Q: What is the target?

A: The regulatory protein SoxS from Rhodobacterales. The sequence used may be a single domain of it.

Q: The target sequence is: MHLLKPLIFAASVSVLAAGTDHAVAEPQLIMVDQPGCIYCERWEAEIGPAYPKTAEGQFAPLLRADLREGPPDGVSYARRVTFTPTFILIEDGTELARLDGYPGEDFFWPLLTRLLTENTDFASQKPAETVQN

The starting binder, an antibody Fv, is: VH: EVQLQESGPSLVKPSQTLSLTCSVTGDFIRFTEWSWIRKFPGNKLEYMGYIDGAGDTSYHPSLKSRISITRDTSKNQYYLQLNSVTTEDTATYYCARYIGDYWGQGTSVTVSS VL: DIVLTQSPATLSVTPGDSVSLSCRASQSVKKYLHWYQQKSHESPRLLIKYAKFRGSGIPSRFSGSGSGTDFTLSINSVETEDFGMYFCQQTVDDSRTFGGGTKLEIK

Structure prediction before any mutation:
Amino acid sequence: MHLLKPLIFAASVSVLAAGTDHAVAEPQLIMVDQPGCIYCERWEAEIGPAYPKTAEGQFAPLLRADLREGPPDGVSYARRVTFTPTFILIEDGTELARLDGYPGEDFFWPLLTRLLTENTDFASQKPAETVQN
Amino acid sequence: EVQLQESGPSLVKPSQTLSLTCSVTGDFIRFTEWSWIRKFPGNKLEYMGYIDGAGDTSYHPSLKSRISITRDTSKNQYYLQLNSVTTEDTATYYCARYIGDYWGQGTSVTVSS
Amino acid sequence: DIVLTQSPATLSVTPGDSVSLSCRASQSVKKYLHWYQQKSHESPRLLIKYAKFRGSGIPSRFSGSGSGTDFTLSINSVETEDFGMYFCQQTVDDSRTFGGGTKLEIK
């Protein structure tokens, strides 16, 4: 009887736009660099190999961008980038925060973790807060 | 825990320079953006300017001729100077990190003879 | 300067009500629009940044929407702690203008 209709709107299929979970653009970390940037080279040596294997790096995968070429397609920076390296936390194409420069290996990780926990749903390894009496 | 604290005079005479200090603990000022904002009587907020991790500044256009924001990264402090003040500069002055994810408590400044 | 017009100026509600606060810009600010709460005798607190992203520790009953010139802060089921002043701010240009505020008060 009514097979018809709606063909249901297979159409409705378009509705699959409901893939909202997929539209949650995972956070990304943009490293803005340029040729000859010595501190960019230090970051690549000291952090780069480990970054994709860390909880931070898996949560906010790295994307490299060139200073002169401007933001990647679909990305907006909150203000101009004037030096390198600059690290920009992006979600859904929008800058949420940035770290102005590479502070060295010992400080990069805690500053990155703070950037993530303050601006996203990233769950860092935190102390047991329930024991504080 | 990031904390910001304003300090400076509570009374300044017209035509003088207002100088305020923001002391920051729990973060390093050299790697983020730091702002000054003020609140006038009557609950009007005005953004004044920022200094970023590179030491570059940006100022509200109406203040450019008389504002200066500077920093001392070794003391983890940044500063506001506002020249040639008038009674219209009477306000509560706040320091804030970035777009205000952390604020100081505010310091009340009266410009009066 | 970009002007932000907030409406209503005052909104009187009973706890448990859901409300919407409006911020309208005189020209496009894209998504560079932020919302703050300020209670009596307190410093401002960031609620929403970049139109829709909640600040750290902000309850999920607060949400933001809009882009361009029309922005909304929504509070689902207002709680007694939510009463106070609400401000929007644009950061698309150097003036980084604030709106005039909306007072949320108990009915």

Where does it sit?

A: In the model, it covers the strands and loops around target residues 76 to 103 and the helical stretch from F107 to N119. All structures and binding effects here are computed, not measured. H: and L: mark the binder's heavy and light chains, and target residues have no prefix. Numbering runs sequentially along each chain, not by an antibody scheme. Each trial is compared with the incumbent, the best design so far.

Q: The first trial combines H:F31W and H:T32W in CDR-H1 with H:G53Y in CDR-H2. Worth it?

A: Probably not; binding is predicted to fall sharply. In the incumbent, H:F31 rests on L99 and P103, H:T32 grazes R98 and D100, and the backbones of H:F31 and H:G53 hydrogen-bond to D100. The variant has no reliable placement. Three larger side chains may crowd this patch, but none can be singled out.

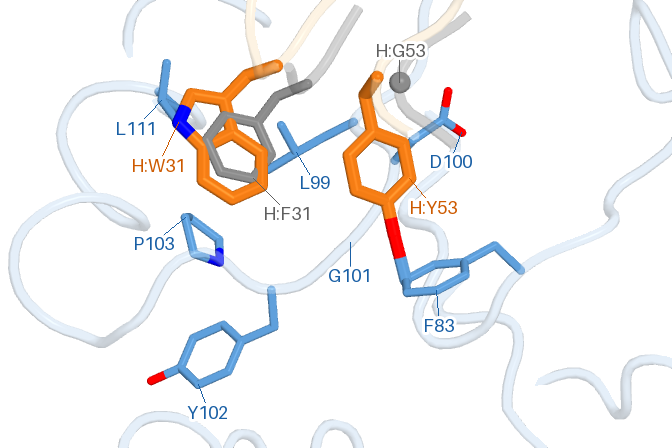
H:F31W and H:G53Y near L99, D100 and P103, with old side chains gray, new ones orange and target residues blue. These views use one predicted model apiece and draw its polar contacts as dashes; the text goes by what most predictions agree on, which may be fewer bonds.

Q: Will H:Y98D, in CDR-H3, let the binder engage the target more strongly?

A: Yes, more strongly by prediction, and it becomes the incumbent. The tyrosine lies against L96 and A97, whereas the aspartate finds no lasting partner. H:E33 also replaces H:D52 in packing against R79. These contacts do not readily explain the gain.

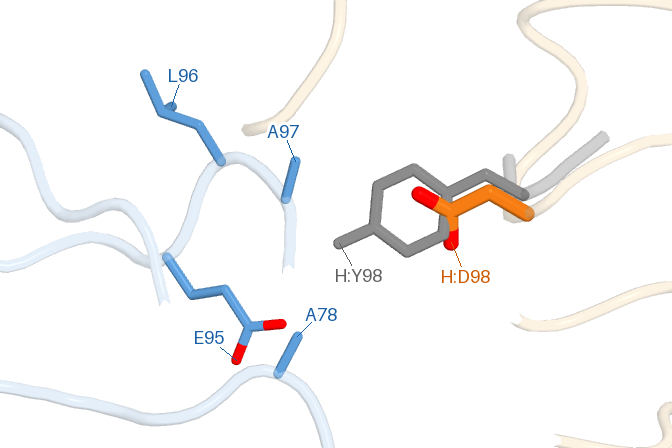
H:Y98D beside A78, E95, L96 and A97.

Q: Briefly: H:R30K and H:F31S, with L:F53A in CDR-L2, and binding?

A: They are predicted to impair it severely. H:R30 only brushes F83 and D100, but H:F31 covers L99, G101 and P103, and L:F53 covers E91, T94 and L96. The variant cannot be placed with confidence. Losing two aromatic rings is a plausible cause, though the mutations are not separated.

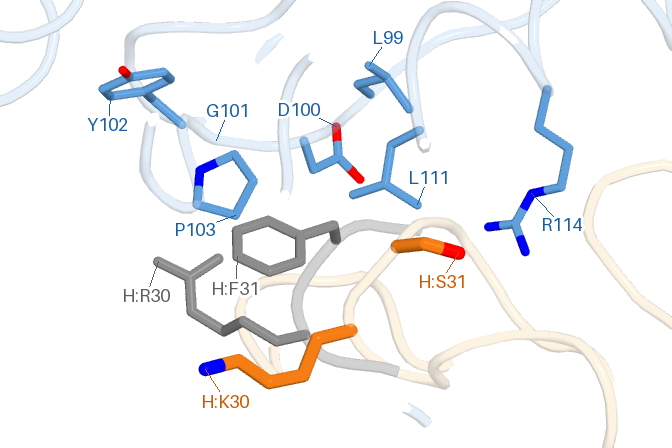
H:F31S and H:R30K near L99, D100, G101 and P103.

Q: Does the H:D27N variant still hold onto the target as well as before?

A: No, it is expected to hold on far less well. H:D27, in CDR-H1, packs against R114 and forms a salt bridge with it; with asparagine, no dependable pose emerges. Asparagine is similar in size but neutral, which suggests that the charge matters.

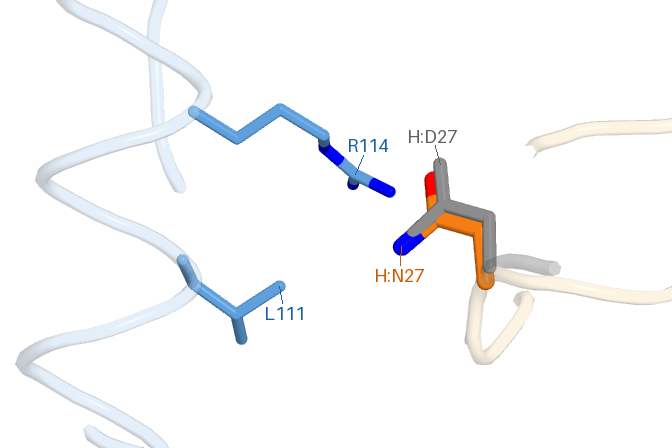
H:D27N near L111 and R114, with the variant laid onto the earlier design's pose.

Q: Is H:G53H worth making?

A: Probably not; a large drop in binding is predicted. Glycine's backbone hydrogen-bonds to D100, while the histidine variant has no trustworthy pose. Such a close approach may leave no room for a ring, which would also fit the earlier variant containing tyrosine here.

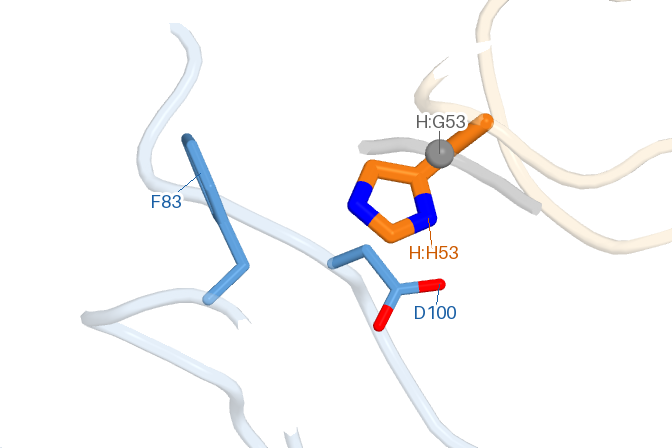
H:G53H beside F83 and D100.

Q: Will L:Y32F, in CDR-L1, strengthen the interaction?

A: No, predicted binding is about as strong, and the incumbent stays. Phenylalanine gives up tyrosine's hydrogen bond to the Y77 backbone but still sits against Y77 and A78. The hydroxyl seems dispensable.

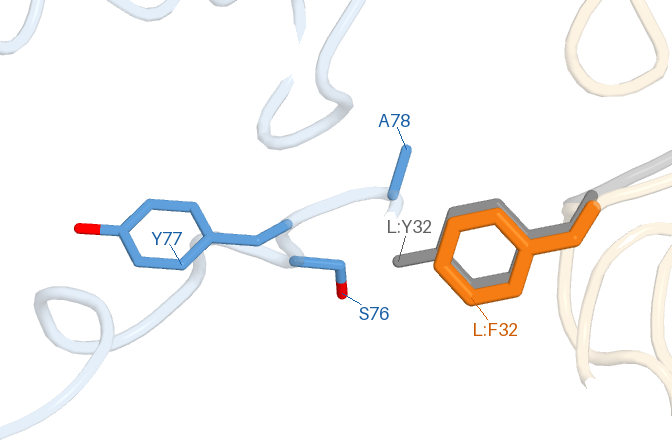
L:Y32F beside S76, Y77 and A78.

Q: Briefly: H:Y102I, in CDR-H3, and binding?

A: No appreciable effect is expected, so it is not kept. Tyrosine hydrogen-bonds to E118, isoleucine makes no consistent contact, and H:F31 loses its packing on G101. Neither loss appears costly.

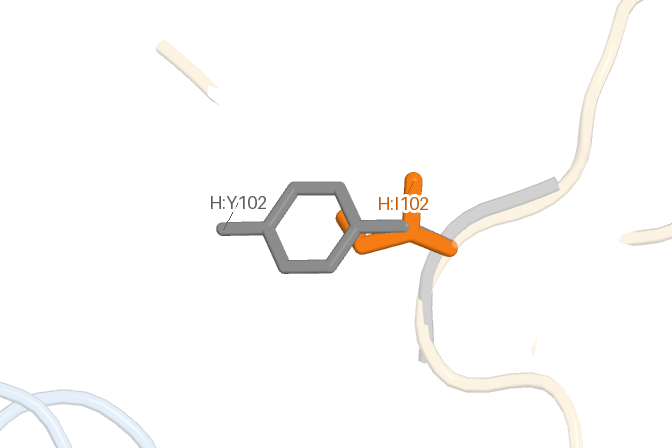
H:Y102I, with the old binder laid onto the new pose and no target residue close enough to draw.

Q: Does the L:K31T variant hold on as well as before?

A: Yes, about as well in the model, and the incumbent stands. This CDR-L1 lysine only skims D92 and T94, and threonine has no persistent contact. There is apparently little to lose.

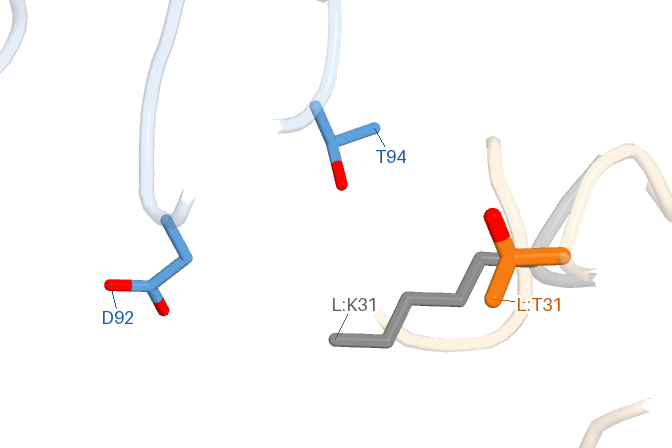
L:K31T near D92 and T94.

Q: What about H:D56Y, in CDR-H2? Worth it?

A: Not for binding; little change is expected, and it is set aside. Aspartate's hydrogen bond to T82 gives way to tyrosine packing against R80 and T82, while H:D52 picks up a hydrogen bond to T82. The exchanges may balance out.

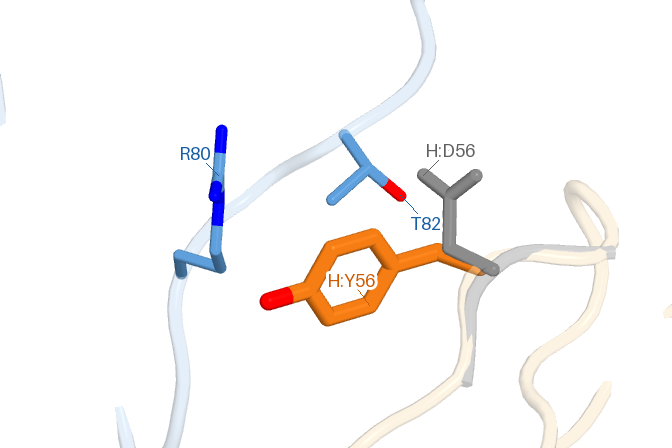
H:D56Y beside R80 and T82.

Q: Will H:R97N, in CDR-H3, make the binder engage more strongly?

A: No, less strongly by prediction. Arginine forms a salt bridge with E118, although it lies near the likewise positive R114. Asparagine engages neither steadily. H:F31 also comes off L99, and packing against R79 passes from H:E33 back to H:D52. The bridge probably outweighs the repulsion.

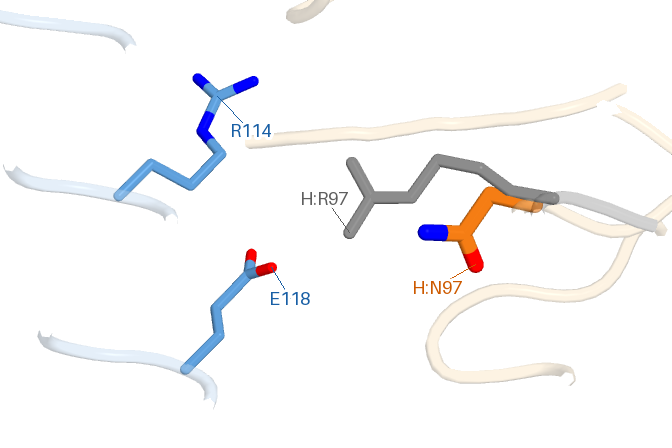
H:R97N near R114 and E118.

Q: Briefly: H:G26T in CDR-H1, H:A54G in CDR-H2 and L:R96G in CDR-L3, and binding?

A: Together they improve predicted binding, and all three join the incumbent. H:T26 keeps glycine's backbone hydrogen bond to R114, and H:G54 only grazes F83, where alanine packs. L:R96 sits near R79, positive against positive, and glycine removes that encounter. H:D98 gains a salt bridge to R79 as H:D52 loses one, and H:E33 now lies against R98 and close to the similarly charged D100. Relieved repulsion around R79 could explain the gain, but no mutation is tested alone.

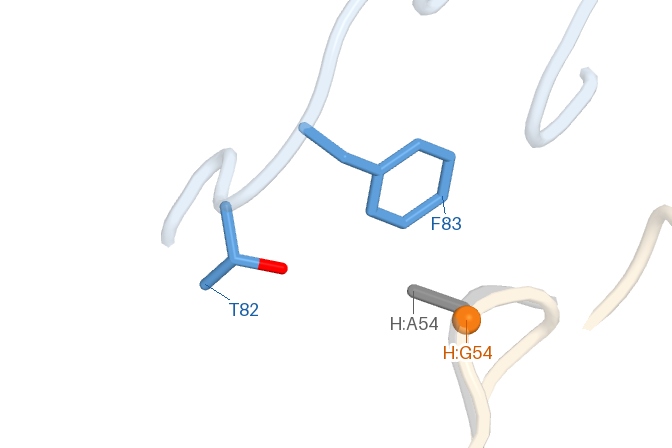
H:A54G beside T82 and F83.

Q: With H:F31G, H:R97S and L:F53Y, does the binder still hold on as well?

A: No, its predicted hold is far weaker. The mutations remove the ring over L99, G101 and P103, take away a salt bridge to E118, and add a hydroxyl to the ring on E91, T94 and L96. No convincing pose remains. The earlier H:R97N result makes the lost arginine a suspect, but the blame cannot be divided.

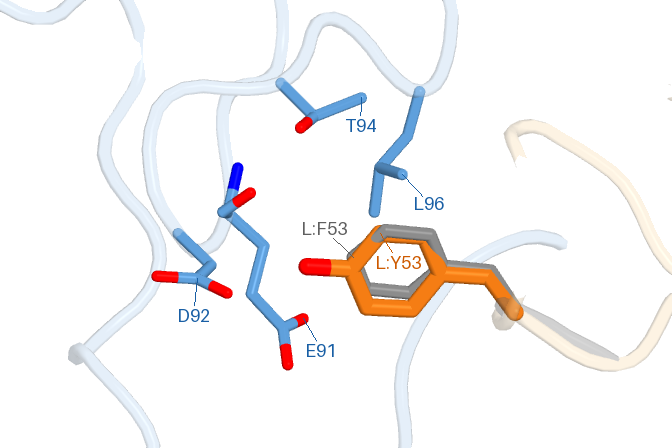
L:F53Y near E91, D92, T94 and L96, with the variant laid onto the earlier design's pose.

Q: Is H:T32R worth it?

A: Probably, yes. A gain in binding is predicted, and this is the new incumbent. Threonine hardly reaches R98 and D100, whereas arginine hydrogen-bonds to the R98 backbone and forms a salt bridge with E118. These bonds seem to outweigh the loss of H:E33's bridge to R79 and of packing by H:F31 on L99 and H:Y102 on E118. Tryptophan, tried here only alongside other mutations, has no such charge to offer.

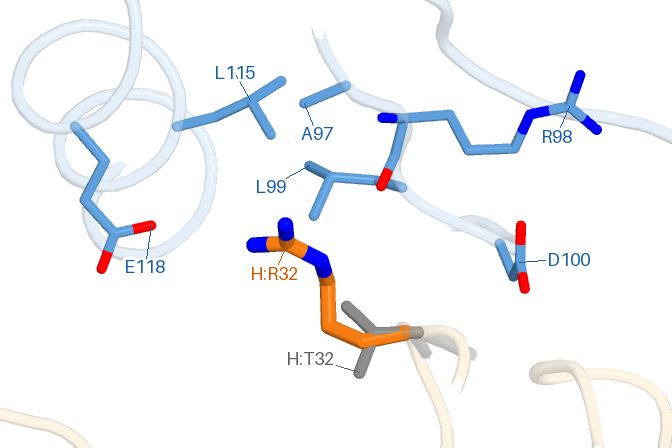
H:T32R near R98, D100 and E118.

Q: Will L:F53L let the binder engage more strongly?

A: No, much less strongly, according to the prediction. Phenylalanine spans E91, T94 and L96, but leucine reaches only L96. Neighboring L:K52 loses its salt bridge to D92, though H:E33 regains one with R79. A broad, flat ring seems to suit this strand surface better than a branched chain.

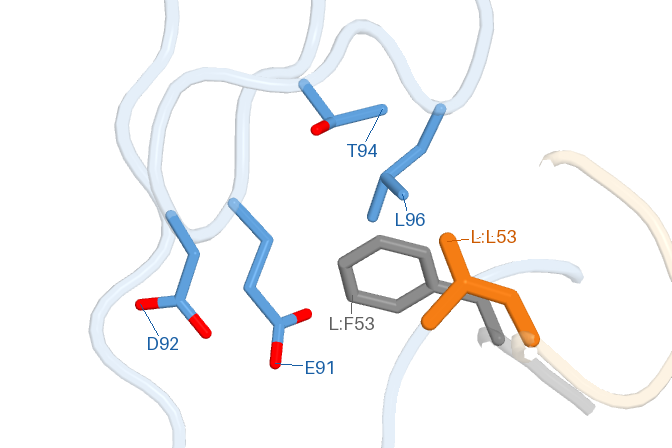
L:F53L beside E91, D92, T94 and L96.

Q: Which design is best overall?

A: The one carrying H:G26T, H:T32R, H:A54G, H:Y98D and L:R96G. It is predicted to bind far better than the start, with a confidently modelled interface.

Its sequence is: VH: EVQLQESGPSLVKPSQTLSLTCSVTTDFIRFREWSWIRKFPGNKLEYMGYIDGGGDTSYHPSLKSRISITRDTSKNQYYLQLNSVTTEDTATYYCARDIGDYWGQGTSVTVSS VL: DIVLTQSPATLSVTPGDSVSLSCRASQSVKKYLHWYQQKSHESPRLLIKYAKFRGSGIPSRFSGSGSGTDFTLSINSVETEDFGMYFCQQTVDDSGTFGGGTKLEIK

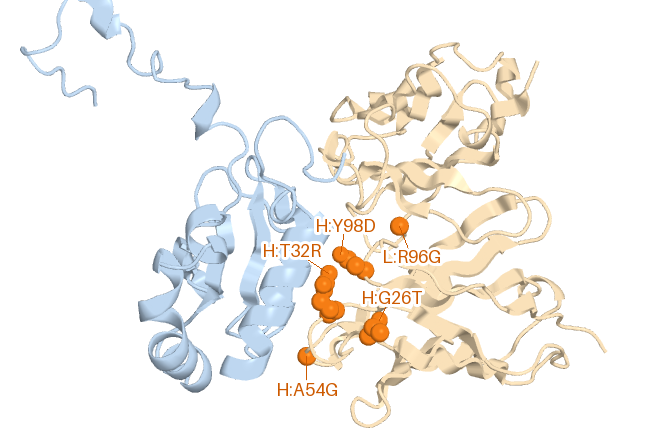
The whole final complex, with the target pale blue, the binder pale orange and side chains that differ from the start as orange spheres.

Q: What does this target want from a binder?

A: The predictions favor complementary charges: an acid at H:27 for R114, arginines at H:32 and H:97 for E118, and aspartate at H:98, which ends up paired with R79. They favor phenylalanine at L:53, across E91, T94 and L96, and glycine at H:53, beside D100. More tentatively, since the evidence comes from combined mutations, they favor phenylalanine at H:31 over P103 and no positive charge at L:96.

L:31, L:32, H:56 and H:102 tolerate the substitutions tried, with no predicted gain. The changes to avoid are neutralizing H:D27 or H:R97, putting a ring at H:53, and shrinking L:F53.